The target is a Bacteroidaceae ribbon-helix-helix domain protein, the antitoxin component of a toxin-antitoxin system.

Target sequence: MAKIIEYKTLKKRIVRAISKGNHSTKYIIEAVECELQYRDFCRAIAELQCEGIVSYSDELEGYYLTK

Starting nanobody, numbered sequentially along the chain: QVQLQESGGGLVQAGGSLRLSCAASGTTISTLNIGWYRQAPGKQREWVAGILSDGSTKYADFVKGRFTISRDNAKNTVFLQMNSLKPEDTAVYYCNRLDRGISLGGSPWGKGTQVTVSS

Predicted structure:
């Protein structure tokens, strides 16, 4: 069962999961283990895009690091 | 199914203002994380501004305080107020979810609204 992750830590883990090759929402959520924090995930991924850290590729249907 | 419709574009002289609208149907806009994007001919679509479901806002560096994103929940609409417009702001403007990879197949882009800034 997934543990509740502090929000700043959640954002860091999302970036790490993407850097390790997890590109779909499903795989990122599984790698981070944030299934119980879907709203926090949606907020975190949106913030990371606004910060220029993460981009979404419509062609590849996945999240990637912008840097 | 959530649908977002852009409007409010037009032709304006440099230094002028426009307000773009992103009207939602099929859901309550306040539950979404919405971004404005723009695409000039021959260029990649680029993020302009975002408003999160909790109301917090973010802007791309090139905005430099000229644009303001806001939300009116009663109208189920997100706005982009564009002031001090420059010819380089000329583009088709789109709104979409910032977290569009959450749905299978993403969230399709709308037709956009053309903004043309003449010198």
């Amino acid at each position: 069962m997934a543990k509740i992750i502090e929000y700043k830590t959640l954002k860091k883990r999302i970036v790490r999961a993407i850097s390790k090759g997890n590109h779909s929402t499903k795989y990122i959520i599984e790698a981070v283990e944030c299934e119980l924090q879907y709203r926090d995930f949606c907020r975190a991924i949106a913030e990371l895009q606004c910060e220029g850290i993460v981009s979404y590729s419509d062609e590849l249907e996945g999240y990637y690091l912008t840097k | 199914q959530v649908q977002l419709q852009e409007s409010g574009g037009g032709l304006v002289q440099a230094g002028g203002s426009l307000r773009l609208s992103c009207a939602a149907s099929g859901t309550t806009i306040s539950t979404l994380n919405i971004g404005w994007y723009r695409q000039a001919p021959g260029k990649q679509r680029e993020w302009v501004a975002g408003i999160l479901s909790d109301g917090s806002t973010k802007y791309a560096d090139f905005v430099k305080g000229r644009f303001t994103i806001s939300r009116d929940n009663a109208k189920n609409t997100v706005f982009l107020q564009m002031n001090s417009l420059k010819p380089e702001d000329t583009a088709v403007y789109y709104c979409n979810r910032l977290d569009r990879g959450i749905s299978l197949g993403g969230s399709p882009w709308g037709k956009g609204t053309q903004v043309t800034v003449s010198s």

Every structure here was computed, and every statement about binding rests on a predicted score for the interface, not a measurement.

## Variant 1: positions 99 and 101

Two swaps were made in the binder's CDR3 loop: aspartate 99 to serine and glycine 101 to leucine. Asp99 had grazed the target's Cys42, Ile45, Gln49 and Tyr63, while the Gly101 backbone hydrogen-bonded to target Thr25 and Tyr63. Predicted binding was weaker, and the starting design was kept. No reliable binding arrangement emerged, so neither swap could be singled out.

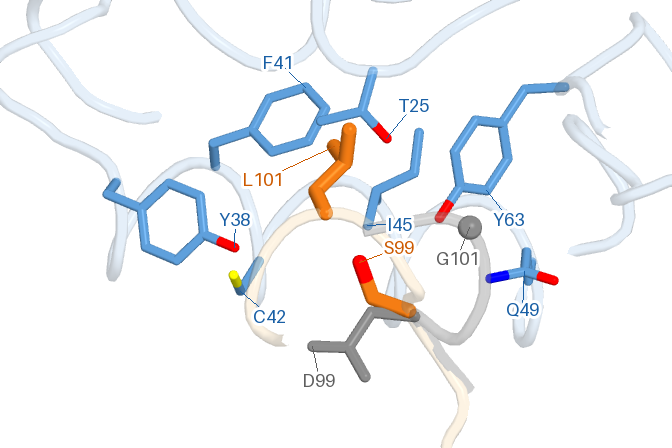
Aspartate 99 to serine and glycine 101 to leucine, overlaid on the earlier pose near Thr25, Cys42 and Tyr63, with old side chains gray, new ones orange and target residues blue. In every panel, a dashed line is a polar contact in that particular model; the text goes by what most predictions agree on, which may be fewer bonds.

## Variant 2: position 106

In CDR3, glycine 106 to serine changed a residue with no lasting target contact. The score was essentially unchanged, and the swap was dropped. Ser106 also stayed off the target, which probably explains the indifference.

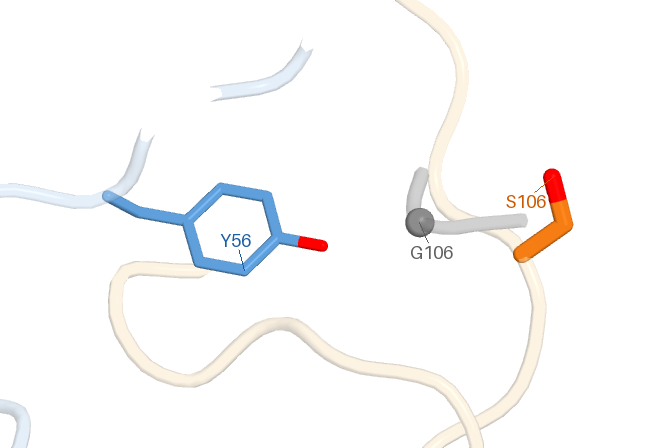
Glycine 106 to serine, with target Tyr56.

## Variant 3: positions 33 and 56

Asparagine 33 to proline in CDR1 accompanied serine 56 to methionine in CDR2. Asn33 had rested on target Ala46, and Ser56 had brushed target Arg43. Predicted binding held about level, and neither swap was kept. Pro33 still met Ala46 and Met56 found no steady partner, so little seemed gained or lost.

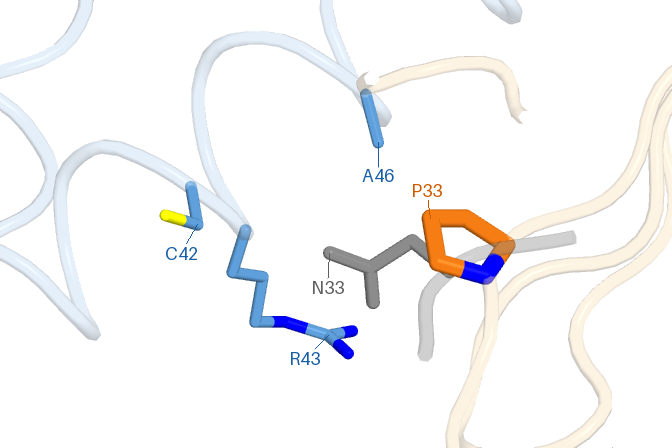
Asparagine 33 to proline, beside target Cys42, Arg43 and Ala46.

## Variant 4: positions 98 and 99

This variant paired leucine 98 to methionine with aspartate 99 to glycine. Leu98 had packed against target Ala46 and Cys50, its backbone hydrogen-bonding to Gln49; Asp99 had touched the target only lightly. The variant was inferior by the score and was discarded. The model could not place it confidently, perhaps because the swaps loosened the base of CDR3.

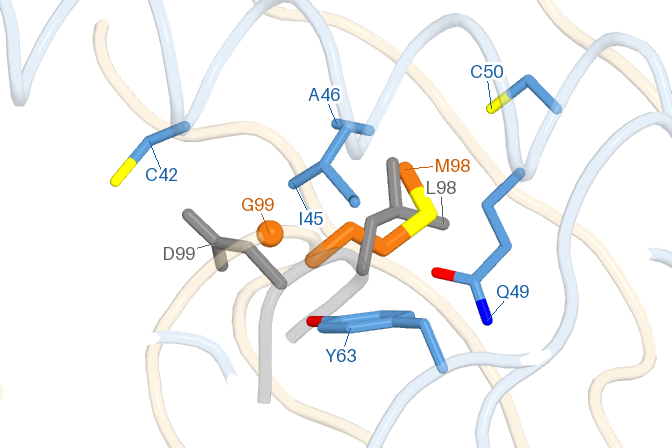
Leucine 98 to methionine and aspartate 99 to glycine, near target Ala46, Gln49 and Cys50.

## Variant 5: positions 54, 98 and 102

The swaps were aspartate 54 to serine in CDR2, leucine 98 to valine and isoleucine 102 to valine in CDR3. On the target, Asp54 had salt-bridged Arg43, Leu98 had covered Ala46 and Cys50, and Ile102 had met Tyr38, Phe41 and Cys42. Predicted binding weakened, so the starting design stood. No dependable pose remained; shortening two hydrophobic side chains while removing a charge may have cost too much together.

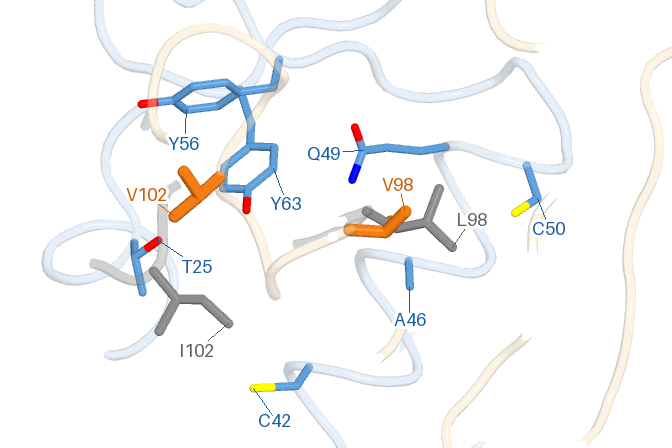
Leucine 98 to valine and isoleucine 102 to valine, overlaid on the earlier pose near target Cys42, Ala46 and Cys50.

## Variant 6: positions 33, 54 and 99

Asparagine 33 to glutamine, aspartate 54 to asparagine and aspartate 99 to histidine altered all three CDRs. The old residues had, respectively, rested on target Ala46, paired with Arg43 and skimmed the surface around Cys42. By the score this variant was inferior, and it was set aside. Its placement was too uncertain for contacts to explain why.

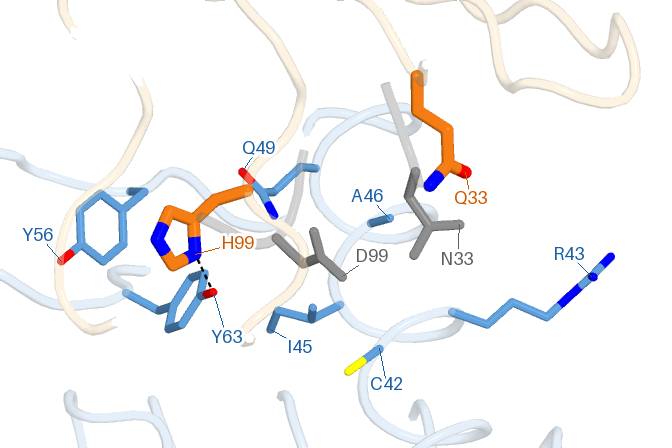
Asparagine 33 to glutamine and aspartate 99 to histidine, near target Cys42, Ala46 and Tyr63.

## Variant 7: positions 101 and 106

Glycine 101 to aspartate came with glycine 106 to tryptophan. Only Gly101 had engaged the target, through backbone hydrogen bonds to Thr25 and Tyr63. Predicted binding was stronger, making this the best design so far. Asp101 packed against target Thr25 and hydrogen-bonded to Tyr38, while Trp106 leaned on Tyr38, which binder Ile102 had left. Either new side chain could have supplied the gain.

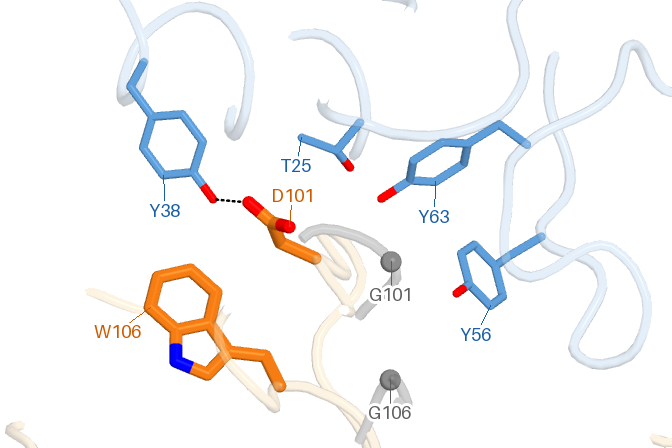
Glycine 101 to aspartate and glycine 106 to tryptophan, with target Thr25 and Tyr38.

## Variant 8: position 53

The single swap, serine 53 to aspartate, replaced a CDR2 residue that had no steady target contact. The variant was far superior by the score and became the best design so far. Asp53 formed salt bridges with target Arg39 and Arg43, which lie a helical turn apart. Matching a negative charge to this positive pair was the likely cause. Elsewhere, binder Lys58 gained a salt bridge to target Glu47, and Trp106 lost its contact.

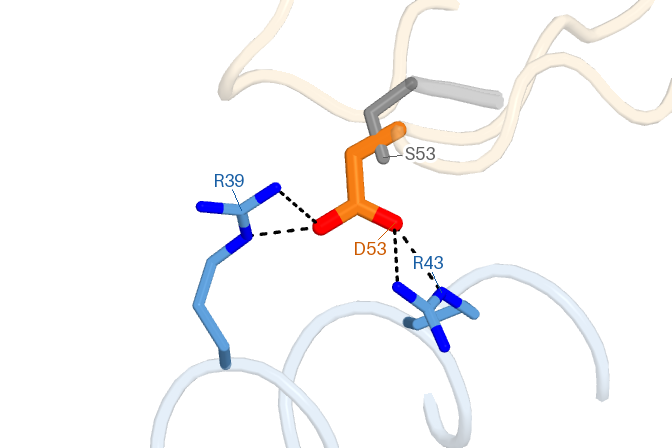
Serine 53 to aspartate, with target Arg39 and Arg43.

## Variant 9: positions 99, 100 and 101

CDR3 received aspartate 99 to valine, arginine 100 to tyrosine and aspartate 101 to asparagine. Asp99 had packed against target Cys42, Arg100 had salt-bridged target Asp58, and Asp101 by now hydrogen-bonded to target Thr25 and Tyr56. Predicted binding was much weaker, and variant 8 was retained. No credible pose was found, plausibly because this stretch had lost all its charges.

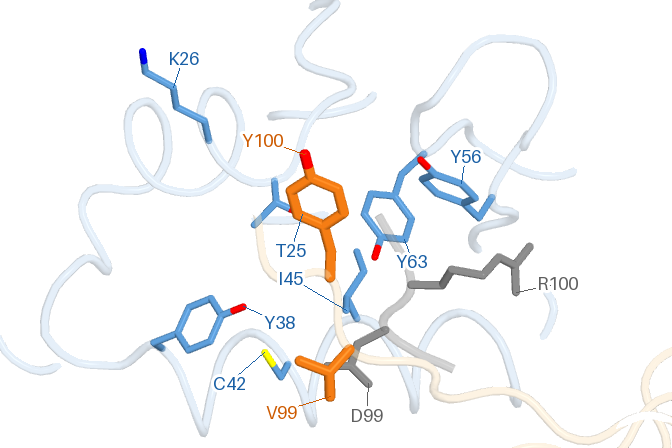
Aspartate 99 to valine and arginine 100 to tyrosine, overlaid on the earlier pose near target Cys42, Tyr56 and Tyr63.

## Variant 10: positions 99, 100 and 101 again

The same residues, which had engaged target Cys42, Asp58, Thr25 and Tyr56, underwent aspartate 99 to arginine, arginine 100 to valine and aspartate 101 to phenylalanine. The result was markedly inferior by the score and was dropped. Again the pose was unresolved. Valine and phenylalanine side chains cannot make the old polar bonds, and an arginine one position earlier apparently did not compensate.

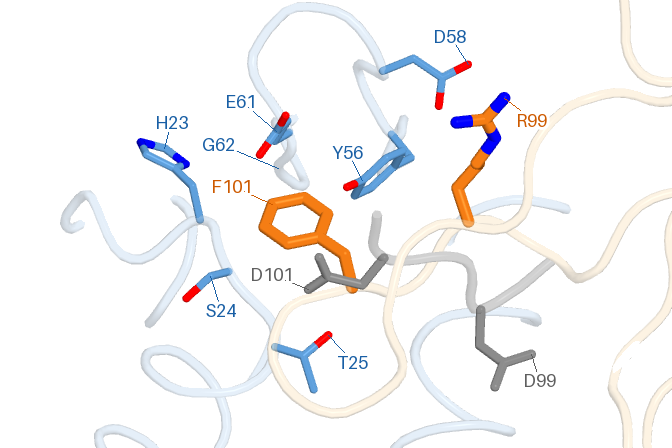
Aspartate 99 to arginine and aspartate 101 to phenylalanine, overlaid on the earlier pose near target Thr25, Tyr56 and Asp58.

## Variant 11: positions 54, 58 and 106

Aspartate 54 to glutamine and lysine 58 to histidine in CDR2 joined tryptophan 106 to glycine. Asp54 had salt-bridged target Arg43, binder Lys58 had paired with target Glu47 and touched Cys50, and Trp106 had been idle. Predicted binding grew stronger, and this became the best design so far. Gln54 still packed against Arg43 and His58 against Cys50, while the backbone of binder Ser30 gained a hydrogen bond to target Arg39. The contacts did not clearly explain the gain, but the two lost salt bridges were evidently dispensable here.

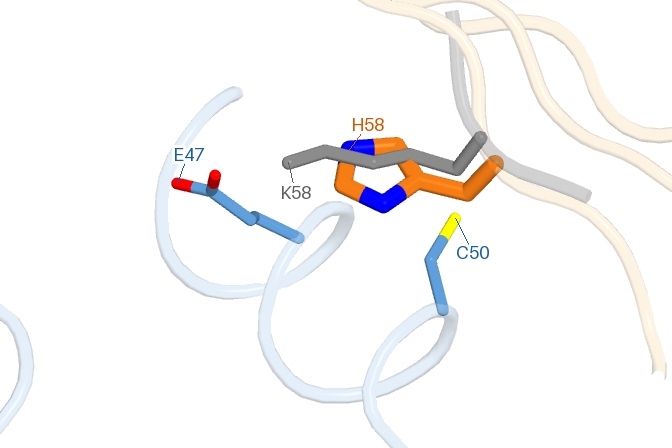
Lysine 58 to histidine, with target Glu47 and Cys50.

## Variant 12: positions 53 and 58

Aspartate 53 to serine was combined with histidine 58 to arginine. Asp53 had bridged target Arg39 and Arg43, and His58 had lain against target Cys50. Much weaker predicted binding left variant 11 in place. Arg58 kept the Cys50 contact, but Ser53 made none, and binder Ser30 and Thr31 lost Arg39. Given variant 8, removing Asp53 was probably the main cause.

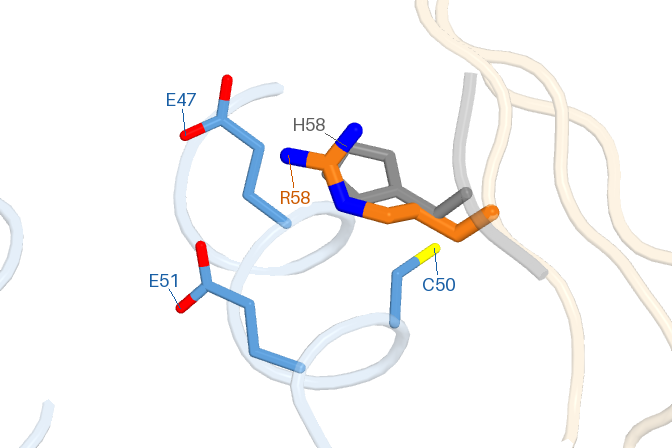
Histidine 58 to arginine, near target Glu47, Cys50 and Glu51.

## Variant 13: positions 98, 99 and 101

The swaps were leucine 98 to threonine, aspartate 99 to valine and aspartate 101 to valine. On the target, Leu98 had covered Ala46 and Cys50, Asp99 had met Cys42 and Tyr63, and Asp101 had hydrogen-bonded to Thr25 and Tyr56. Far inferior by the score, the variant was discarded. It had no trustworthy pose; reduced packing and lost polar bonds may both have contributed.

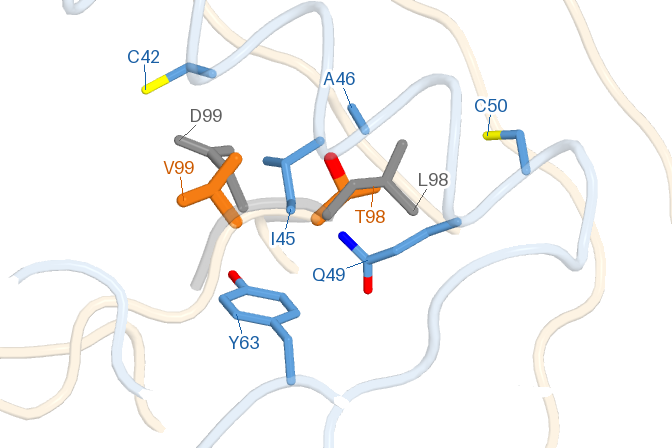
Leucine 98 to threonine and aspartate 99 to valine, near target Cys42, Ala46 and Cys50.

## Variant 14: positions 30, 33 and 102

This variant carried serine 30 to threonine, asparagine 33 to proline and isoleucine 102 to phenylalanine. Ser30 had bonded to target Arg39, Asn33 had bonded to the target's Cys42 backbone and touched Ala46, and Ile102 now lay against target Tyr56, Asp58 and Glu61. Predicted binding was weaker, and the swaps were dropped. Pro33 kept only Ala46, Thr30 just grazed Arg39, and Phe102 scarcely reached Tyr56 and Glu61. Each position lost a hydrogen bond, so the cost may have been shared.

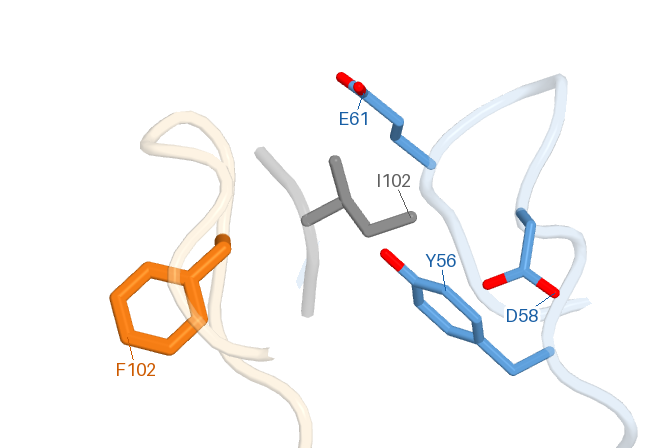
Isoleucine 102 to phenylalanine, with target Tyr56, Asp58 and Glu61.

## Variant 15: positions 52, 98 and 101

Leucine 52 to aspartate in CDR2 accompanied leucine 98 to tryptophan and aspartate 101 to valine. Leu52 had packed against target Arg43, Ala46 and Glu47, Leu98 against Ala46 and Cys50, and Asp101 had bonded to Thr25 and Tyr56. The variant proved greatly inferior by the score and was not kept. No convincing pose emerged. An acid near target Glu47, a bulky ring at 98 and lost hydrogen bonds at 101 were all plausible liabilities.

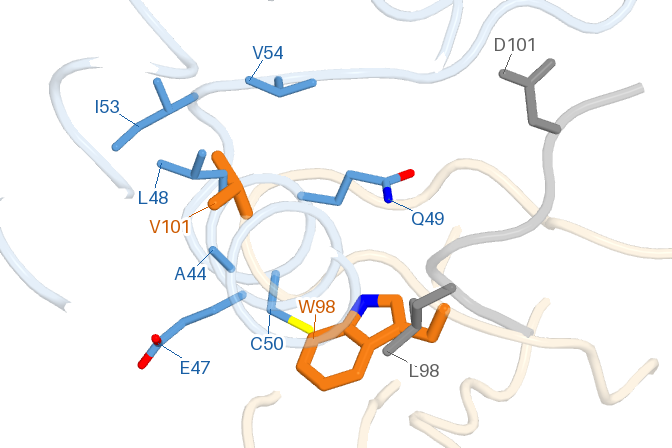
Leucine 98 to tryptophan and aspartate 101 to valine, overlaid on the earlier pose near target Glu47, Gln49 and Cys50.

## Variant 16: positions 33, 53 and 98

Asparagine 33 to leucine, aspartate 53 to tryptophan and leucine 98 to valine were made together. Asn33 had engaged target Cys42 and Ala46, Asp53 the arginine pair, and Leu98 Ala46, Gln49 and Cys50. Predicted binding was far weaker, and the swaps were rejected. The binder shifted: Leu33 and Val98 both met target Ala46 and Cys50, and Trp53 lay on Arg43 and Glu47, but the Arg39 contacts vanished. The new packing apparently could not replace Asp53's salt bridges.

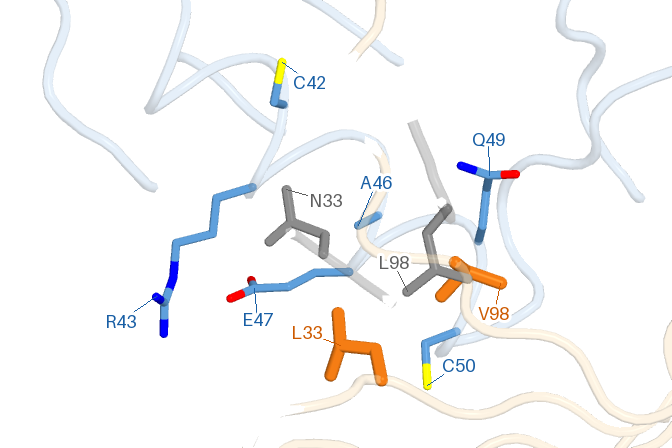
Asparagine 33 to leucine and leucine 98 to valine, near target Ala46, Glu47 and Cys50.

## The resulting design

Variant 11 was the best overall, with a confidently modelled interface and far stronger predicted binding than the start. It carried serine 53 to aspartate, aspartate 54 to glutamine, lysine 58 to histidine and glycine 101 to aspartate.

Final sequence: QVQLQESGGGLVQAGGSLRLSCAASGTTISTLNIGWYRQAPGKQREWVAGILDQGSTHYADFVKGRFTISRDNAKNTVFLQMNSLKPEDTAVYYCNRLDRDISLGGSPWGKGTQVTVSS

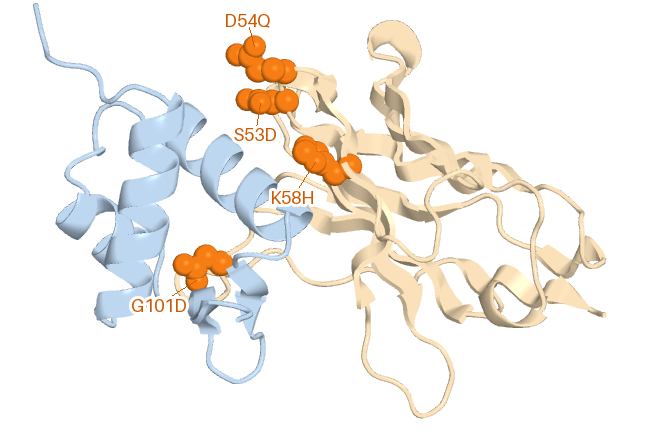
The final complex, with the target pale blue, the binder pale orange and side chains that differ from the start as orange spheres.

The predictions most clearly favored an acidic side chain at binder position 53, facing target Arg39 and Arg43. Nearby, neutral Gln54 and His58 sufficed. The target helix around Ala46 and Cys50 appeared to suit hydrophobic packing from binder Trp47, Leu52 and Leu98. In CDR3, the favored design set Arg100 against target Asp58, polar Asp101 against Thr25 and Tyr56, and aliphatic Ile102 against Tyr56, while position 106 needed no side chain.

The predictions argued against removing Asp53, replacing Leu98 or Asp99, and putting hydrophobic residues at 100 or 101. Those CDR3 swaps always came in combination, so their individual costs remained uncertain.